# Fitting a minibinder to an ANTAR domain-containing protein

How can a small protein cover a greasy patch while accommodating the charges around it? That is the problem posed by this target, an ANTAR domain-containing protein from an Actinomycetota bacterium. Its largely helical site mixes valine, leucine and phenylalanine, which favor burial, with arginine and glutamate, which need water or a polar partner.

The target sequence, possibly a single domain of the protein, is: MSSLRNWAKDRLGEQEDLLRSVERAIARLAELDDERSQVVETVGACVVRLGELGLDEHQVAAFVGVELGALRAGRSKPSSPGPSRRASAAPVNGEVLS

The starting minibinder, 72 residues long, is: SEEAEREARSAKSALISALQSGDQEAIRRAAERAERVAEKYKDSESYEVRYIVETMNLLLAVAFSLLQMMNN

Co-folded model of the target and the binder:
Amino acid sequence: MSSLRNWAKDRLGEQEDLLRSVERAIARLAELDDERSQVVETVGACVVRLGELGLDEHQVAAFVGVELGALRAGRSKPSSPGPSRRASAAPVNGEVLS
Amino acid sequence: SEEAEREARSAKSALISALQSGDQEAIRRAAERAERVAEKYKDSESYEVRYIVETMNLLLAVAFSLLQMMNN
Repeated sequence: MSSLRNWAKDRLGEQEDLLRSVERAIARLAELDDERSQVVETVGACVVRLGELGLDEHQVAAFVGVELGALRAGRSKPSSPGPSRRASAAPVNGEVLS
Repeated sequence: SEEAEREARSAKSALISALQSGDQEAIRRAAERAERVAEKYKDSESYEVRYIVETMNLLLAVAFSLLQMMNN
């Protein structure tokens, strides 16, 4: 009688812990989505502005697309050469473009 | 480590705000700060910090391009 009751209480506690863990994971995914969207929107606006200033918009957009893809798939490689300021690790990375 | 995350996130947010403003001097100041912070934490063991730094480096690439085009 009491051992069955204890078993049932343990199972309910395990279920509650799992549900809280799932809830935290979902909340964290939503936070990451928001952060990603903000960066994408900002970069997109900058690409448009660079086009207005005379830089080839399609080349910049392709460069940005490669960087965003790498970020979504995890860190695999730095982007292709960007602006000339990428000469050292300071503005760009040897491992991160960077 | 949580201080590093806070510092990196602050620099990233400031850079985003500056880029959205379009103000050249604001962009320059925010990009210089973000560049220093990204270099400071480029080898962090924290996934959160590395993610912030890597996304900030994308913003820096376009920010420096904008500054170069606007400066001349």

All structures and binding effects described here are computed predictions, not measurements.

The binder initially engages the target through helices 1 and 3. Each variant is built from, and compared with, the current lead, meaning the best design so far. Swaps always refer to binder residues.

## Variant 1: p.Glu39Arg/p.Phe64Tyr

What happens when a charge reverses on helix 2 and a ring on helix 3 gains a hydroxyl?

Prediction: The pair is expected to impair binding. Binder Glu39 has no consistent partner on the target, while Phe64 rests against target Arg85. The variant cannot be placed reliably, so its contacts offer no explanation. The starting design remains the current lead.

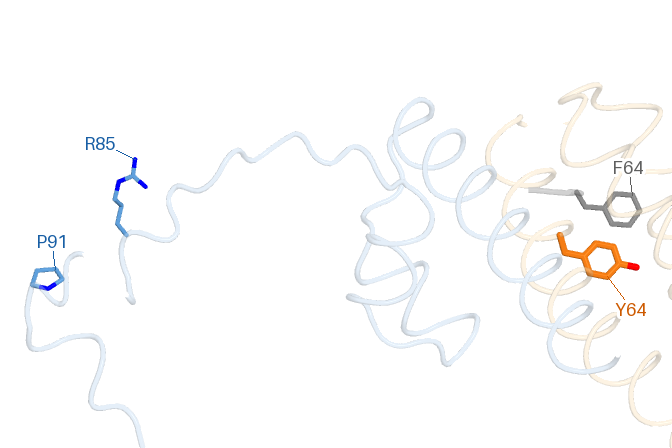
The p.Phe64Tyr swap, with the old side chain gray, the new one orange, and target Arg85 and Pro91 blue. Only one of the repeated predictions is pictured each time, with dashes for its possible hydrogen bonds; a bond that most other predictions lack is treated as absent in the text.

## Variant 2: p.Glu39Arg/p.Ala61Glu

How does the same reversal fare alongside a new acid on helix 3?

Prediction: This variant is less likely to bind, by the model, and is dropped. Binder Ala61 lies against target Phe63, where a carboxylate could be costly to bury. That remains an inference, since the new binding arrangement is uncertain and neither swap is tested alone.

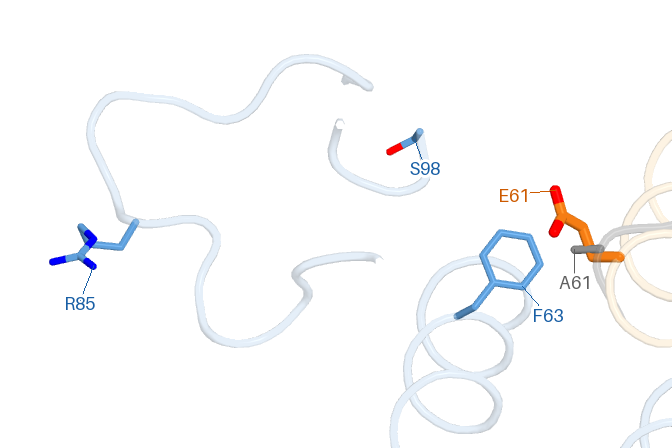
The p.Ala61Glu swap with target Phe63, Arg85 and Ser98.

## Variant 3: p.Arg9Met/p.Glu35Gln/p.Tyr51Glu

What follows from neutralizing charges on helices 1 and 2 while adding one on helix 3?

Prediction: The combination is predicted to be damaging and is not kept. Binder Arg9 forms a salt bridge with target Glu35, and binder Tyr51 meets target Leu32. The binder's own Glu35 has no lasting contact. With no dependable placement for the variant, the cause stays open.

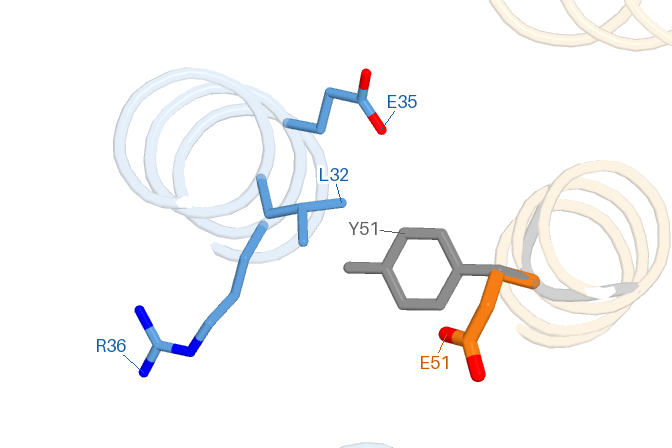
The p.Tyr51Glu swap, overlaid on the earlier pose, with target Leu32, Glu35 and Arg36.

## Variant 4: p.Arg9Leu/p.Glu35Arg/p.Phe64Lys

Suppose helix 1 gives up a positive charge while helices 2 and 3 each gain one: how does binding respond?

Prediction: These swaps are modelled to impair binding, so the current lead stands. Leucine removes binder Arg9's possible repulsion from target Arg28 but cannot pair with target Glu35. Lysine puts a positive charge where binder Phe64 meets target Arg85. Either could matter, but the variant's position is unresolved.

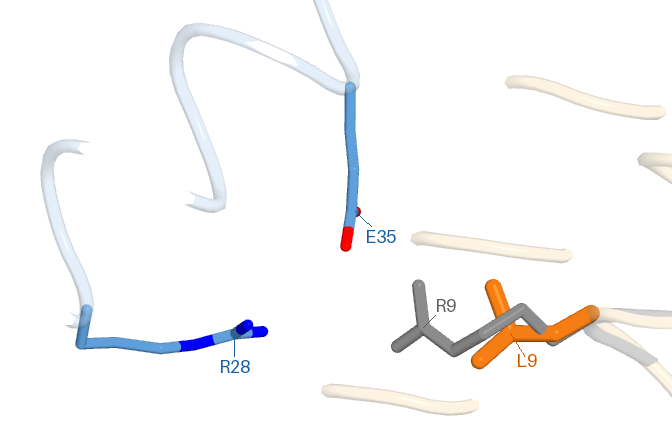
The p.Arg9Leu swap, superimposed on the earlier pose, with target Arg28 and Glu35.

## Variant 5: p.Arg9Glu/p.Glu54Ile/p.Leu58Met

What comes of an acid on helix 1 combined with two nonpolar replacements on helix 3?

Prediction: Binding becomes less likely, by the model, and the swaps are discarded. In the current lead, binder Glu54 pairs with target Arg75, and binder Leu58 contacts target Glu67 and Leu68. The new residues at 9 and 54 cannot make the original salt bridges, a possible cost, though no trustworthy complex emerges to confirm it.

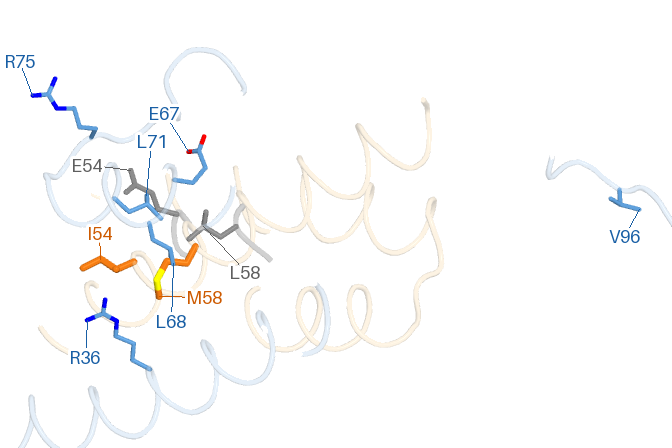
The p.Glu54Ile/p.Leu58Met swaps with target Arg36, Glu67, Leu68, Leu71 and Arg75.

## Variant 6: p.Phe64Glu/p.Leu66Met/p.Met70Phe

How does the end of helix 3 respond to an acid and two altered hydrophobic shapes?

Prediction: The set is computed to be damaging and is left behind. Binder Leu66 nestles against target Cys46, Arg49 and Leu50, while Met70 only grazes target Arg49 and Leu53. Binder Glu64 could in principle pair with target Arg85, but the modelled arrangement is too uncertain to say.

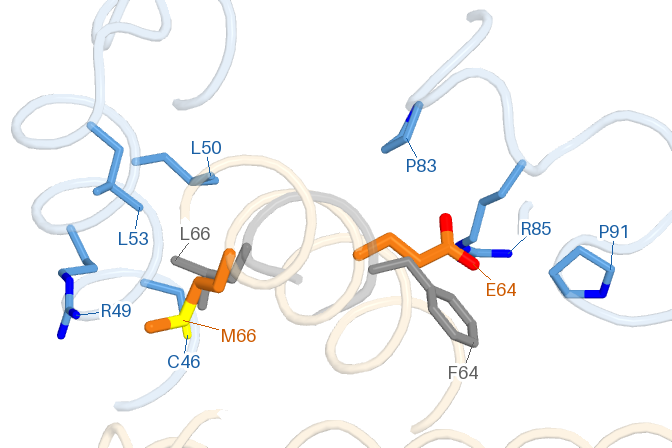
The p.Phe64Glu/p.Leu66Met swaps, overlaid on the earlier pose, with target Cys46, Arg49, Leu50 and Arg85.

## Variant 7: p.Lys12Met/p.Ala61Leu

Does more hydrophobic surface on helices 1 and 3 help or hinder?

Prediction: It is expected to impair binding, and neither swap is retained. Binder Lys12 brushes target Glu35 and Val39, and Ala61 already reaches target Phe63. Leucine may crowd that spot, although no reliable structure of the bound variant supports this guess.

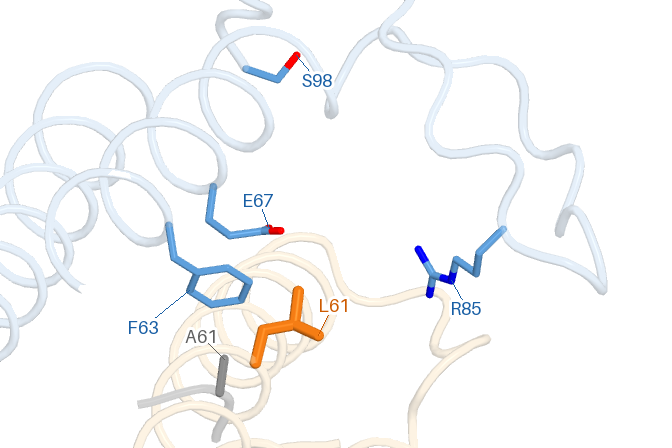
The p.Ala61Leu swap with target Phe63, Glu67, Arg85 and Ser98.

## Variant 8: p.Phe64Ile/p.Met69Leu

What if two hydrophobic residues on helix 3 become branched aliphatic ones?

Prediction: By the model, this variant is less likely to bind, leaving the current lead unchanged. Binder Phe64 offers a flat ring to target Arg85, and flexible Met69 fits against target Leu50 and Leu53. Shape may matter here, but the new contacts cannot be established.

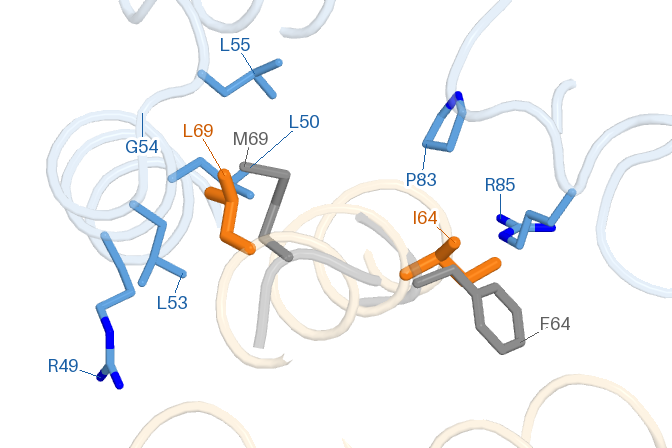
The p.Phe64Ile/p.Met69Leu swaps, superimposed on the earlier pose, with target Leu50, Leu53 and Arg85.

## Variant 9: p.Thr55Asp

What does exchanging threonine for aspartate on helix 3 do?

Prediction: The swap is predicted to improve binding greatly, and this variant becomes the current lead. Binder Thr55 touches target Val39 and Leu71. Asp55 keeps the Val39 contact and forms a salt bridge with target Arg36.

The binder also shifts, bringing its Tyr47 against target Leu29, its Tyr51 against target Arg36, and its Glu54 into a salt bridge with that same arginine. A short polar side chain plausibly suits this new seating, though shedding threonine's methyl branch could matter as much as gaining a charge.

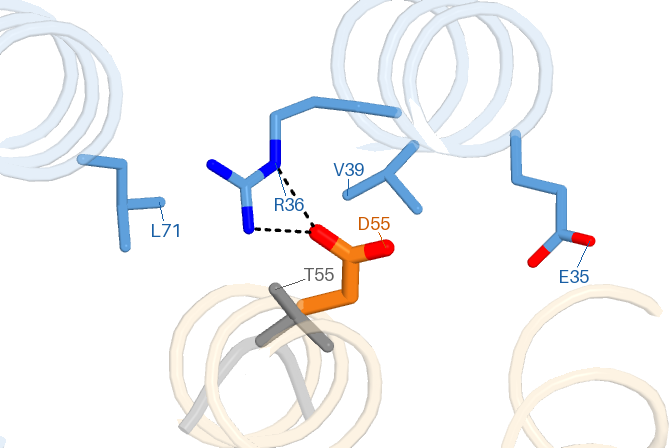
The p.Thr55Asp swap with target Glu35, Arg36, Val39 and Leu71.

## Variant 10: p.Val62Ile/p.Ser65Leu

How do two larger, nonpolar side chains fare further along helix 3?

Prediction: Together they are predicted to be advantageous, and both join Asp55 in the current lead. Binder Ile62 keeps valine's contacts with target Val43 and Cys46 and adds target Val64. Where binder Ser65 meets only target Leu50, Leu65 also reaches target Leu55, Val60 and Phe63.

Fuller burial of this hydrophobic cluster probably explains the gain, though neither swap can claim it alone. The binder moves again, gaining contacts such as its Ala61 with target Val64 and losing others, such as its Leu66 with target Arg49.

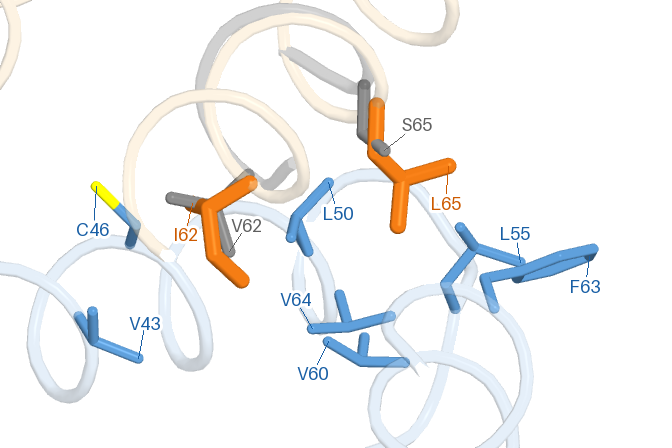
The p.Val62Ile/p.Ser65Leu swaps with target Val43, Cys46, Leu50, Leu55, Val60, Phe63 and Val64.

## Variant 11: p.Glu2Asp

Does shortening an acid at the start of helix 1 change anything?

Prediction: The swap is predicted to be tolerated, with binding essentially unchanged. Neither side chain holds a contact with the target, and the charge is conserved, which probably explains the indifference. The current lead keeps Glu2.

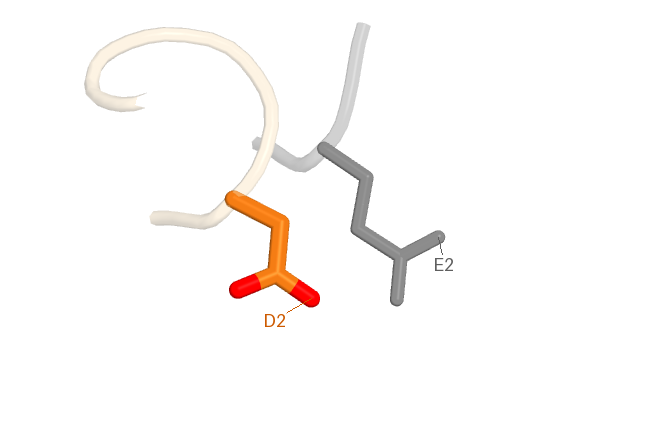
The p.Glu2Asp swap, with no target residue near enough to draw.

## Variant 12: p.Tyr51Leu/p.Leu66Arg

What happens when helix 3 loses a ring near one end and gains a charge near the other?

Prediction: The pair is modelled to impair binding severely and is rejected. Binder Tyr51 lies against target Leu32 and Arg36 and hydrogen-bonds to target Asp33, while binder Leu66 covers target Leu50. Placing arginine against that nonpolar surface is a plausible cost, but the tyrosine changes too, and the variant finds no convincing placement.

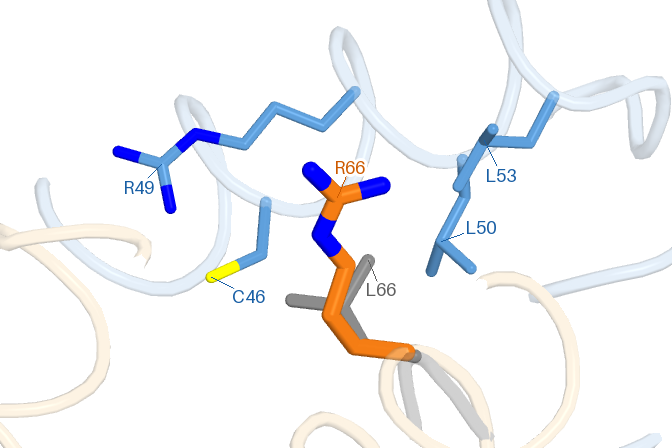
The p.Leu66Arg swap, overlaid on the earlier pose, with target Cys46, Arg49, Leu50 and Leu53.

## Variant 13: p.Asp55Ser

How does neutral serine compare with aspartate at binder position 55?

Prediction: The variant is about as likely to bind, by the model, and Asp55 stays. Serine gives up the salt bridge to target Arg36 and only skims target Val39. Elsewhere, binder Gln20 gains a hydrogen bond to target Thr42, while binder Glu5 and Lys12 lose salt bridges.

The charge at 55 therefore seems dispensable in this background. What serine and aspartate share, a small polar side chain without branching next to the backbone, may count for more.

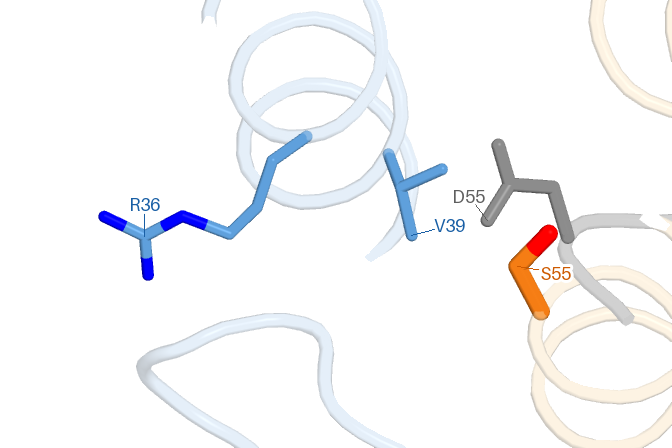
The p.Asp55Ser swap with target Arg36 and Val39.

## Variant 14: p.Glu48Leu/p.Tyr51Leu/p.Asp55Thr

What results from restoring threonine and adding two leucines early in helix 3?

Prediction: The trio is expected to be damaging and is not adopted. Binder positions 48 and 55 lose their salt bridges to target Arg28 and Arg36, respectively, although Thr55 still meets target Val39. Binder Leu51 holds none of tyrosine's contacts, and Glu54 also loses its pairing with target Arg36. Leaving these arginines with fewer partners may be the cost, but no single swap is isolated.

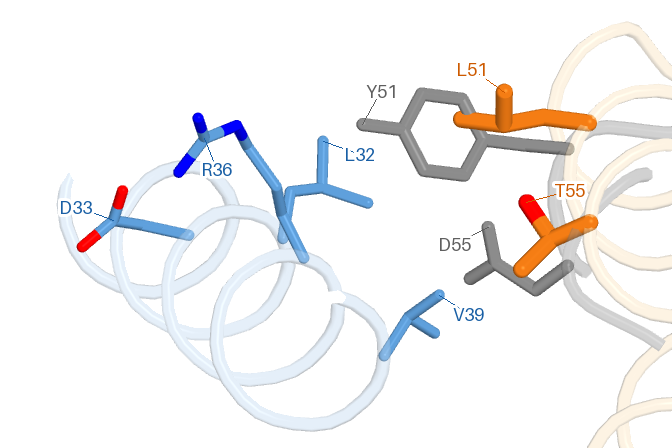
The p.Tyr51Leu/p.Asp55Thr swaps with target Leu32, Asp33, Arg36 and Val39.

## Variant 15: p.Gln20Met/p.Leu58Ala/p.Leu65Tyr

How does methionine on helix 1 combine with redistributed bulk on helix 3?

Prediction: These swaps are computed to impair binding, so the current lead holds. Binder Met20 settles against target Thr42 and Ala45, where glutamine makes only glancing contacts. Binder position 58 trades target Val43 for Leu71. Binder Tyr65 retains target Leu55 and Phe63 but loses Leu50 and Val60. A poorer fit in that cluster, or the smaller residue at 58, may outweigh the added contacts.

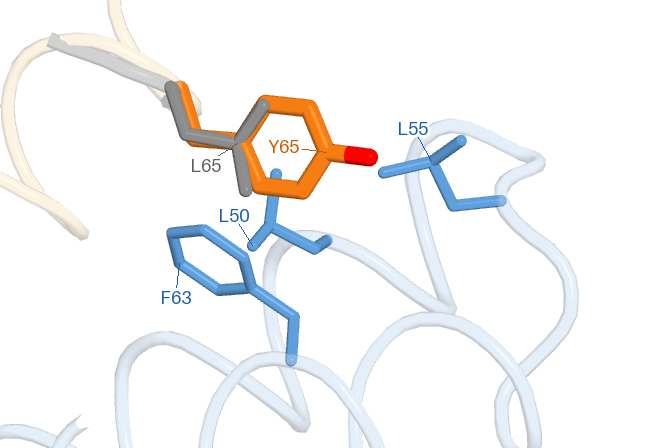
The p.Leu65Tyr swap, with the old binder overlaid on the new pose, beside target Leu50, Leu55 and Phe63.

## Variant 16: p.Ile16Val/p.Glu48Asp/p.Tyr51Ser

What is the effect of shrinking three side chains across helices 1 and 3?

Prediction: The combination is predicted to improve binding, and all three swaps enter the current lead. Binder Val16 keeps isoleucine's contact with target Gln38 and adds target Thr42. Binder Asp48 preserves the salt bridge to target Arg28, whereas Ser51 gives up tyrosine's contacts.

Elsewhere, binder Gln20 hydrogen-bonds to target Thr42 and binder Leu58 reaches target Gly74 and Arg75, while binder Lys12 loses its bridge to target Glu35. Smaller side chains may let the helices settle more comfortably, but the contacts do not reveal which swap is responsible.

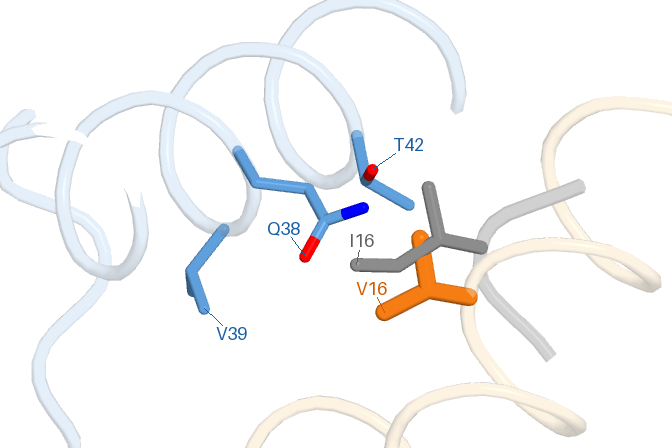
The p.Ile16Val swap with target Gln38, Val39 and Thr42.

## Variant 17: p.Lys12Ser/p.Ile62Lys/p.Gln68Lys

What if helix 1 loses a lysine and helix 3 gains two?

Prediction: The variant is far less likely to bind, by the model, and is set aside. Binder Lys12 touches the target only lightly and Gln68 has no regular partner, but Ile62 sits against target Val43 and Cys46. Burying a charge there is the likeliest problem, an inference limited by the accompanying swaps and an unresolved binding geometry.

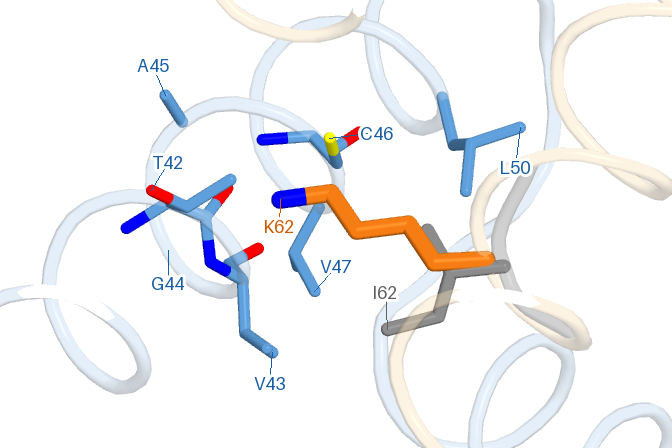
The p.Ile62Lys swap, superimposed on the earlier pose, with target Val43, Cys46, Val47 and Leu50.

## The resulting design

The best design overall is variant 16, which carries p.Ile16Val/p.Glu48Asp/p.Tyr51Ser/p.Thr55Asp/p.Val62Ile/p.Ser65Leu. By the model, it is far more likely to bind than the starting design, and its interface is predicted with confidence.

Its sequence is: SEEAEREARSAKSALVSALQSGDQEAIRRAAERAERVAEKYKDSESYDVRSIVEDMNLLLAIAFLLLQMMNN

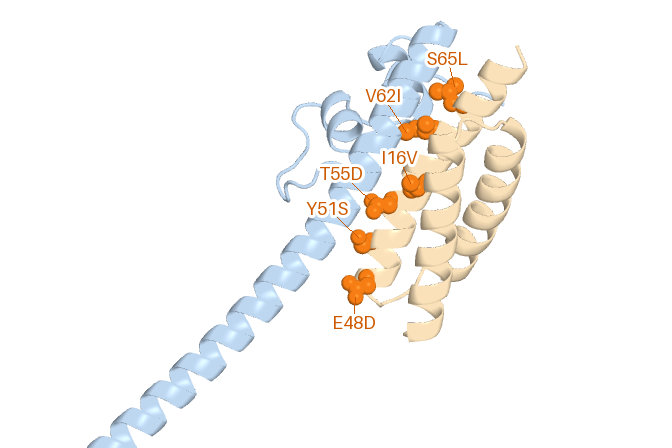
The whole final complex, with the target pale blue, the binder pale orange, and side chains that differ from the start as orange spheres.

## What this target wants from a binder

The predictions favor an aliphatic face on helix 3. Binder Ile62 covers target Val43 and Cys46, and binder Leu65 fits among target Leu50, Leu55, Val60 and Phe63. Binder Leu66 and Met69 extend the cover around target Leu50, small Ala61 meets target Val64, and Leu58 lies along the target loop from Gly74 to Ser76. On helix 1, binder Val16 and Leu19 supply nonpolar contacts around target Thr42, with Gln20 adding a hydrogen bond.

Around this core, the predictions favor complementary polar residues. Binder Arg9, Asp48, Glu54 and Asp55 pair with target Glu35, Arg28, Lys77 and Arg36, respectively. Position 55 appears to want a small polar side chain, with aspartate preferred over threonine and serine doing about as well as aspartate. Position 51 need not be aromatic, at least when accompanied by Val16 and Asp48.

The predictions disfavor combinations that put charge at binder positions 61, 62 or 66, remove the acids at both 48 and 55, or include tyrosine at 65 with alanine at 58. Every variant replacing binder Phe64 is also predicted to bind less well. Because these warnings come from grouped swaps, they apply most firmly to the combinations tried.